# Antibody Fv variants against Mu-like prophage FluMu protein gp41

The target was gp41, a protein of the Mu-like prophage FluMu. Its site was a patch of strands and adjoining loops, mixing charged, polar and aliphatic side chains.

Target sequence: MIQTEFEFTLPKGYLDSEGNLHRQGVMRLSRAIDEIAPLRDPRVKSNPAYATVIILSRVITRLGALEQVTPLAIENLFAVDLNYLQTFYRQINELENQGNPDSETLSPPALPGPSY

Starting Fv: VH: EVQLVESGGGLVQPGGSLRLSCAASRFQFSFFSMNWVRQAPGKGLEWVGEIKGKDDSYTTHYAESVKGRFTISRDDSKNSLYLQMNSLKTEDTAVYYCAREVEVDNIKGETNKYFDPWGQGTTVTVSS VL: DIVMTQTPLSLSVTPGQPASISCKSSQSFLDKKDNARFNWVLQKPGQSPQRLIKEVSKRASGVPDRFSGSGSGTDFTLKISRVEAEDVGVYYCMQLLSLPTFGQGTKLEIK

In silico complex, binder last:
Amino acid sequence: MIQTEFEFTLPKGYLDSEGNLHRQGVMRLSRAIDEIAPLRDPRVKSNPAYATVIILSRVITRLGALEQVTPLAIENLFAVDLNYLQTFYRQINELENQGNPDSETLSPPALPGPSY
Amino acid sequence: EVQLVESGGGLVQPGGSLRLSCAASRFQFSFFSMNWVRQAPGKGLEWVGEIKGKDDSYTTHYAESVKGRFTISRDDSKNSLYLQMNSLKTEDTAVYYCAREVEVDNIKGETNKYFDPWGQGTTVTVSS
Amino acid sequence: DIVMTQTPLSLSVTPGQPASISCKSSQSFLDKKDNARFNWVLQKPGQSPQRLIKEVSKRASGVPDRFSGSGSGTDFTLKISRVEAEDVGVYYCMQLLSLPTFGQGTKLEIK
């Protein structure tokens, strides 16, 4: 069985308005639709960097006790956590690196390029 | 937003059976422990039982007053929680609420627990 | 089971006046880790229960700052500095140290 879901732990954690800190989460493998569907969002058309926010909100299936991982929740991550998730996303979705998604990286990946 | 909706309440005779449902929406249902709480007419809240989430292997715990008669189950593919009530007694007459249990750390690393949200309740009347 | 005992069971308050509700636990909350398992719940007339305060003193989102919680060990208090008409309902303390239990409830009414 191919592994399609991968556990992660955020370096700092998402802090909600009630002081709850959400660190533990699950990311699933991205599908083509996860990279295509965000391109129709008006926020991506006005700011192509927003595509990463929507992609992450689609593929993160759990983050702590959050009711839903929304684009707004991704916007409100600490910067180090966003960088971590971008690295994690790239690692689990790269064919050549499928074996060790939780291996430490010292260099965060660049955000996905401008919207097409 | 996050919603829980109970159903399946009704009038039943003592010794009878009834199955309650709780439909969850707008949260990752499989990751949360779920609880049943009841409230007899004019009385306070009484915890009935719990079923843990996927990460805790769906283990169940029950209040002594319902052990052996009530069974809690869930179907994560349908975002649904169930309460099977058998051998019903008149003292089981109550409004039954489902509630999601949140278990999350605060910034100091202390694990806090609370129920949020609560459903709207469904009424069970056990009367001869 | 851990018994939670509330006093008073009924409270009638003139609008604008303070109110105070006591909850005593049969088991001591030994530290802040235990205190994270203590809650207050409100049930307004005709409604289902709703969160009010978690971790002894931390208000849920949307709860006005006239509500405050305090306490440690076996003794916990909910205070309303100035009662308003929308505050009517039944207030329950609740513990999640072990299998959940609730206090008997305190009915708050407006005089």
């Amino acid at each position: 069985m191919i592994q399609t879901e991968f556990e992660f732990t955020l370096p700092k954690g998402y802090l909600d308005s009630e002081g709850n800190l959400h660190r533990q989460g699950v990311m699933r493998l991205s599908r083509a639709i996860d990279e295509i569907a965000p391109l129709r969002d008006p926020r991506v058309k006005s700011n192509p960097a927003y595509a990463t926010v929507i992609i992450l909100s689609r593929v993160i299936t759990r983050l702590g006790a959050l009711e839903q991982v929304t684009p707004l929740a991704i916007e409100n991550l600490f910067a180090v956590d966003l960088n971590y998730l971008q690295t994690f996303y790239r690692q689990i979705n790269e064919l050549e690196n499928q074996g060790n998604p939780d291996s430490e990286t010292l260099s965060p990946p660049a955000l996905p390029g401008p919207s097409y | 937003e996050v919603q829980l909706v109970e159903s399946g309440g009704g009038l039943v005779q003592p010794g009878g059976s009834l199955r309650l449902s709780c439909a969850a929406s707008r949260f990752q249902f499989s990751f949360f422990s779920m609880n049943w709480v009841r409230q007899a007419p004019g009385k306070g809240l009484e915890w009935v039982g719990e079923i843990k989430g996927k990460d805790d292997s769906y283990t169940t715990h029950y209040a002594e007053s319902v052990k052996g008669r009530f069974t809690i189950s869930r179907d994560d593919s349908k975002n649904s929680l169930y309460l099977q009530m058998n051998s019903l007694k008149t003292e089981d007459t109550a409004v039954y609420y489902c509630a999601r249990e949140v278990e999350v750390d605060n910034i100091k690393g202390e694990t806090n627990k609370y129920f949020d949200p609560w459903g709207q309740g469904t009424t069970v009347t056990v009367s001869s | 089971d851990i018994v939670m005992t509330q006093t008073p069971l009924s409270l009638s308050v003139t609008p604008g006046q303070p109110a105070s509700i006591s909850c005593k636990s049969s088991q001591s909350f030994l530290d802040k880790k235990d205190n994270a398992r203590f809650n207050w719940v409100l049930q307004k007339p005709g409604q289902s229960p709703q969160r009010l305060i978690k971790e002894v003193s931390k208000r849920a989102s949307g709860v006005p700052d006239r509500f405050s919680g305090s306490g440690s060990g076996t003794d916990f208090t909910l205070k309303i500095s100035r009662v308003e008409a929308e505050d009517v309902g039944v207030y329950y303390c609740m513990q999640l140290l072990s299998l959940p239990t609730f206090g008997q409830g305190t009915k708050l009414e407006i005089k």

Numbering is sequential along each chain and follows no antibody scheme. Every structure and outcome here was computed, with no measured affinities behind them. Each trial was built on and compared with the template, the best design so far, initially the starting Fv.

## Trial 1: heavy-chain F31→Y

Heavy-chain F31, in CDR-H1, lay against target R62. Changing it to tyrosine tended to leave predicted binding alone. Y31 kept that contact, so the hydroxyl apparently added little. Heavy-chain R26 also formed a salt bridge with target E67, but the template stayed.

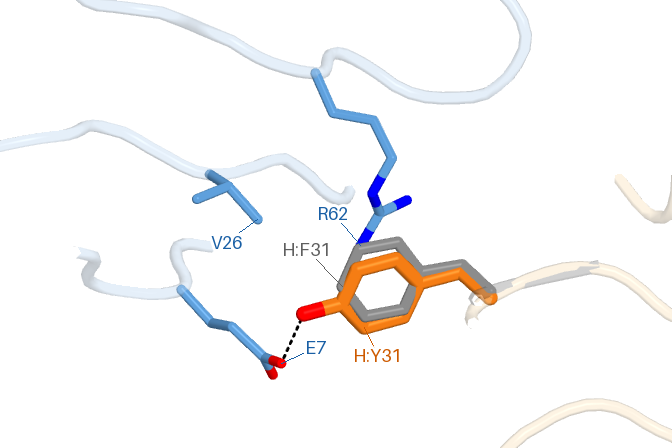
Heavy-chain F31→Y, with the old binder laid onto the new pose, the old side chain gray, the new one orange and target E7, V26 and R62 blue. These views use one predicted model apiece and draw its polar contacts as dashes; a bond that most other predictions lack is treated as absent in the text.

## Trial 2: light-chain S61→K

Light-chain S61, in CDR-L2, hydrogen-bonded to target E18 through both backbone and side chain. Modelled with lysine here, binding appeared unaffected, and the mutation was dropped. The backbone bond survived and no salt bridge formed, suggesting that the hydroxyl was dispensable. Elsewhere, heavy-chain D55 approached the like-charged target E7.

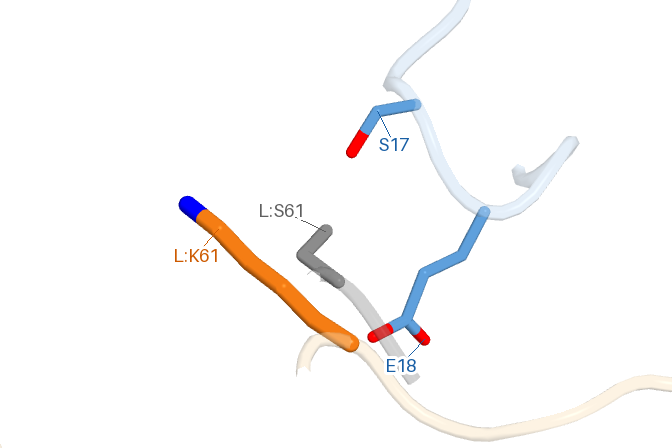
Light-chain S61→K beside target S17 and E18.

## Trial 3: heavy-chain R26→K

Heavy-chain R26, in CDR-H1, only grazed target E67. Carrying lysine instead, the complex was predicted to be as stable as the template, which stayed. K26 kept both the positive charge and the marginal contact.

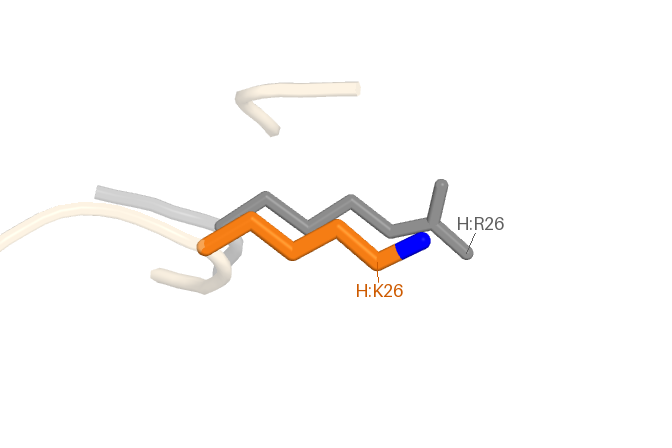
Heavy-chain R26→K, with the old binder laid onto the new pose and no target residue near enough to draw.

## Trial 4: light-chain A60→Y

Light-chain A60, in CDR-L2, just brushed target E18. With tyrosine there, computed binding deteriorated versus the template, and alanine was retained. No reliable pose emerged. The large ring may have crowded the neighbouring light-chain residues that held target E18.

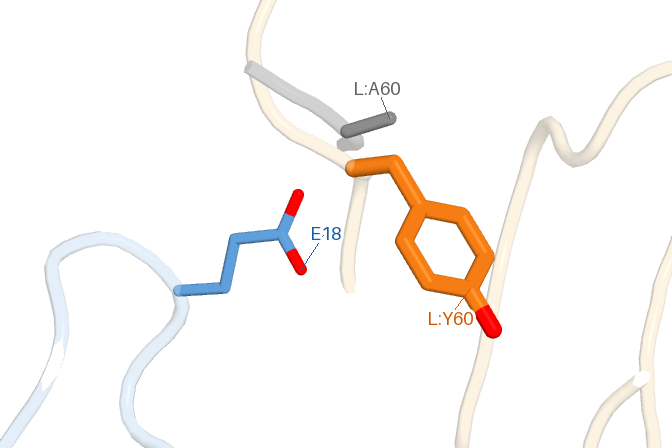
Light-chain A60→Y beside target E18.

## Trial 5: heavy-chain D105→Q

Heavy-chain D105, in CDR-H3, shared a backbone-to-backbone hydrogen bond with target L21. Predicted binding after the change to glutamine was on par with the template, which stayed. Such a bond need not depend on the side chain, but the pose was too uncertain to say whether it survived.

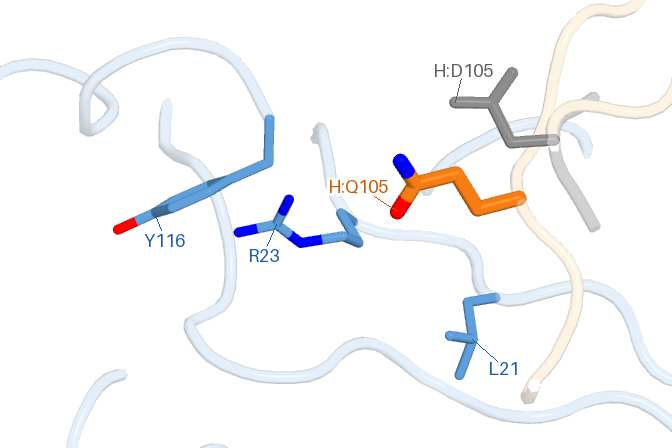
Heavy-chain D105→Q with target L21, R23 and Y116.

## Trial 6: heavy-chain R26→H

Histidine next replaced heavy-chain R26, at the fringe of target E67. This tended to leave modelled binding where it was, and was not carried forward. H26 made the same faint contact, so a full positive charge seemed unnecessary here.

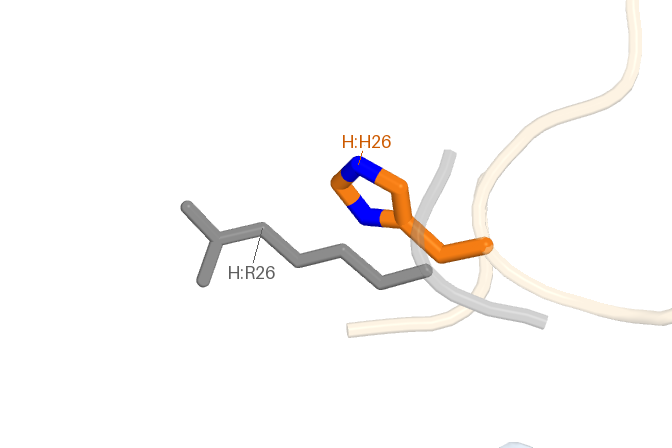
Heavy-chain R26→H, with no target residue close enough to draw.

## Trial 7: heavy-chain F31→D + Y114→T

Heavy-chain F31 rested on target R62, while heavy-chain Y114, in CDR-H3, hydrogen-bonded to target N20. Modelled together, aspartate and threonine appeared to impair binding, and neither was kept. The Fv could not be placed with confidence. Trading two rings for short polar groups may have cost packing, but neither mutation was tested alone.

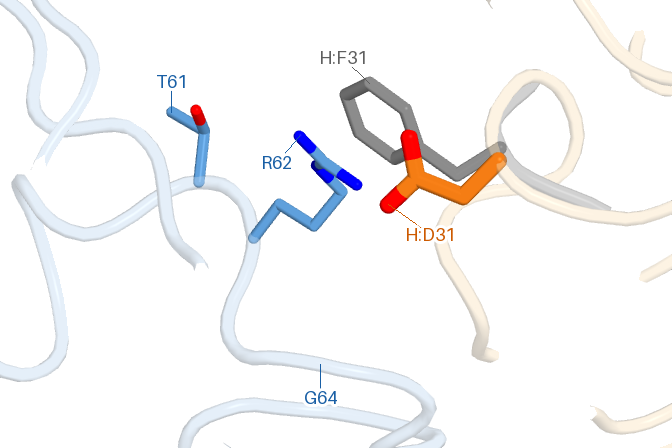
Heavy-chain F31→D, with the variant laid onto the earlier design's pose, near target T61, R62 and G64.

## Trial 8: heavy-chain F31→Q + F32→S

These adjacent CDR-H1 rings lay against target R62 and A65, respectively. Carrying glutamine and serine, the computed complex appeared as stable as the template, which stayed. Heavy-chain Q31 still met target R62, while heavy-chain S32 made no consistent contact. Heavy-chain I107 gained a contact with target L15, possibly offsetting the loss.

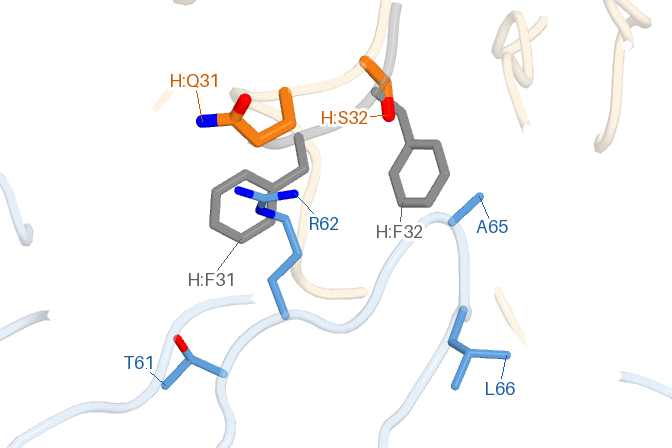
Heavy-chain F31→Q + F32→S with target T61, R62, A65 and L66.

## Trial 9: heavy-chain V104→L

Heavy-chain V104, in CDR-H3, sat against target N20. With leucine, predicted binding improved, and this variant became the template. L104 had the same partner, so the contacts did not explain the gain; the longer aliphatic side chain may have fitted the strand surface more closely.

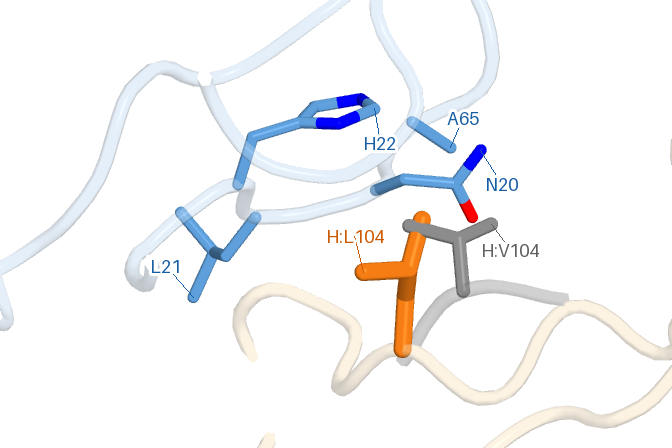
Heavy-chain V104→L with target N20, L21, H22 and A65.

## Trial 10: heavy-chain D55→K + Y114→F

This pair reversed the charge of heavy-chain D55, a CDR-H2 residue with no persistent target contact, and removed the hydroxyl of heavy-chain Y114, which hydrogen-bonded to target N20. Computed binding was better than the template's, and both mutations were carried forward alongside L104.

K55 still had no steady partner, and F114 only skimmed target N20, so the contacts offered no explanation. Lysine might have suited nearby acidic residues such as target E7, but neither mutation could be credited separately.

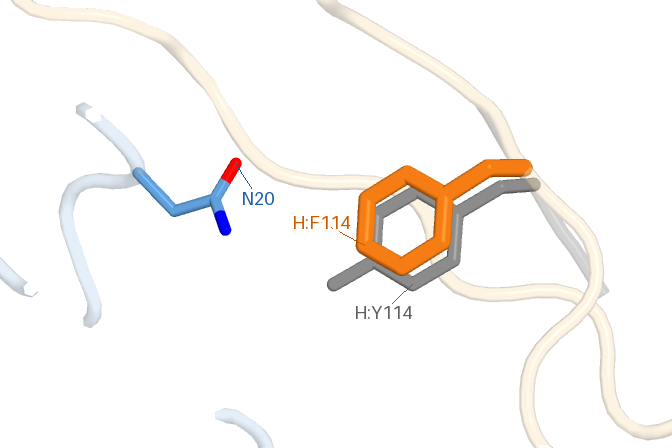
Heavy-chain Y114→F beside target N20.

## Trial 11: heavy-chain L104→N

In the current template, heavy-chain L104 lay against target N20 and H22. Asparagine, similar in size but polar, made predicted binding far worse, so leucine stayed. There was no dependable pose to inspect. Taken with valine's result, this suggested a need for nonpolar bulk, perhaps because burying an amide without hydrogen-bond partners is costly.

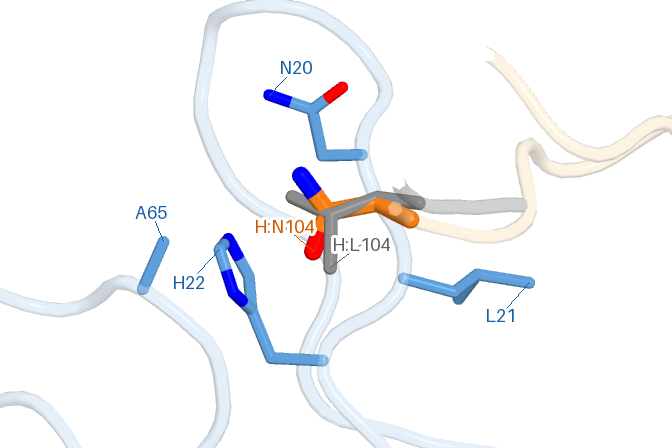
Heavy-chain L104→N with target N20, L21, H22 and A65.

## Trial 12: heavy-chain I107→P

Heavy-chain I107, in CDR-H3, leaned on target L15. Modelled with proline, binding appeared unaffected, and the template was retained. P107 lightly touched target L15, G19 and L21, while heavy-chain R26 gained a salt bridge to target E67. The isoleucine contact was presumably minor or compensated for.

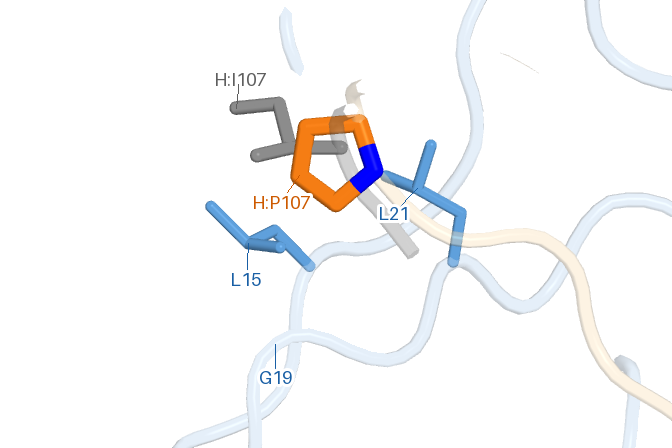
Heavy-chain I107→P with target L15, G19 and L21.

## Trial 13: heavy-chain F31→W

Heavy-chain F31 now contacted target Q24 and R62. Carrying tryptophan, the complex was predicted to be far more stable than the template, and replaced it. W31 kept both partners and also reached target E7, G25, V26 and G64. The broad indole probably covered surface that a single ring could not, with the target's glycines letting it approach the backbone.

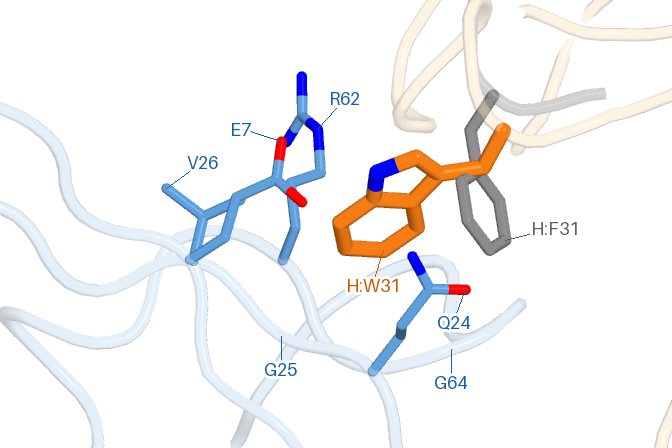
Heavy-chain F31→W with target E7, Q24, G25, V26, R62 and G64.

## Trial 14: heavy-chain W31→Y + N106→L

Heavy-chain W31 spanned that patch, while heavy-chain N106, in CDR-H3, grazed target G19 and L21. With tyrosine and leucine in their places, computed binding deteriorated sharply versus the template, and both were discarded. No trustworthy pose resulted. Losing the indole was a plausible cause, since tyrosine had earlier only matched phenylalanine, but L106 could also have contributed.

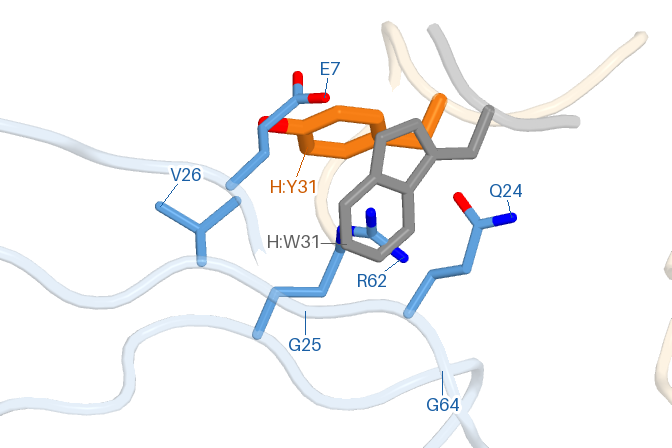
Heavy-chain W31→Y with target E7, Q24, G25, V26, R62 and G64.

## The resulting design and the target's preferences

The best design was that of trial 13, carrying heavy-chain F31→W + D55→K + V104→L + Y114→F with the light chain unchanged. Its predicted binding was far better than the starting Fv's, and its interface was modelled with confidence.

Final Fv: VH: EVQLVESGGGLVQPGGSLRLSCAASRFQFSWFSMNWVRQAPGKGLEWVGEIKGKKDSYTTHYAESVKGRFTISRDDSKNSLYLQMNSLKTEDTAVYYCAREVELDNIKGETNKFFDPWGQGTTVTVSS VL: DIVMTQTPLSLSVTPGQPASISCKSSQSFLDKKDNARFNWVLQKPGQSPQRLIKEVSKRASGVPDRFSGSGSGTDFTLKISRVEAEDVGVYYCMQLLSLPTFGQGTKLEIK

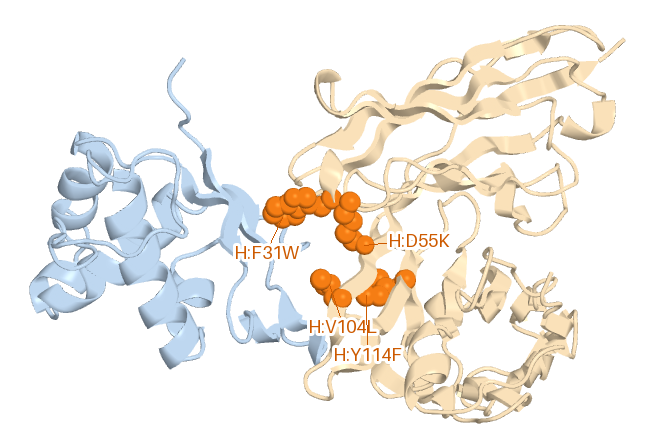
The whole final complex, with the target pale blue, the binder pale orange and side chains that differ from the start as orange spheres.

Above all, the predictions favored a broad tryptophan ring at heavy-chain 31, over the patch around target G25 and R62, and an aliphatic leucine at heavy-chain 104, against target N20 and H22. Heavy-chain K55 and F114 were favored as a pair.

Around these, the model retained a polar network. Light-chain R51 formed a salt bridge to target E18, which also hydrogen-bonded to light-chain K54 and S61. Light-chain K54 and heavy-chain N112 bonded to target N20, and the backbone of heavy-chain D105 paired with target L21. Light-chain R51 and K54 and heavy-chain N112 were never varied, so their importance rested on contacts alone.

The substitutions tried at heavy-chain 26, 32 and 107 and light-chain 61 were tolerated, as was glutamine at heavy-chain 105, with less certainty. The predictions argued against tyrosine's bulk at light-chain 60, polar asparagine at heavy-chain 104, and the heavy-chain pairs F31→D + Y114→T and W31→Y + N106→L, both of which gave up aromatic surface.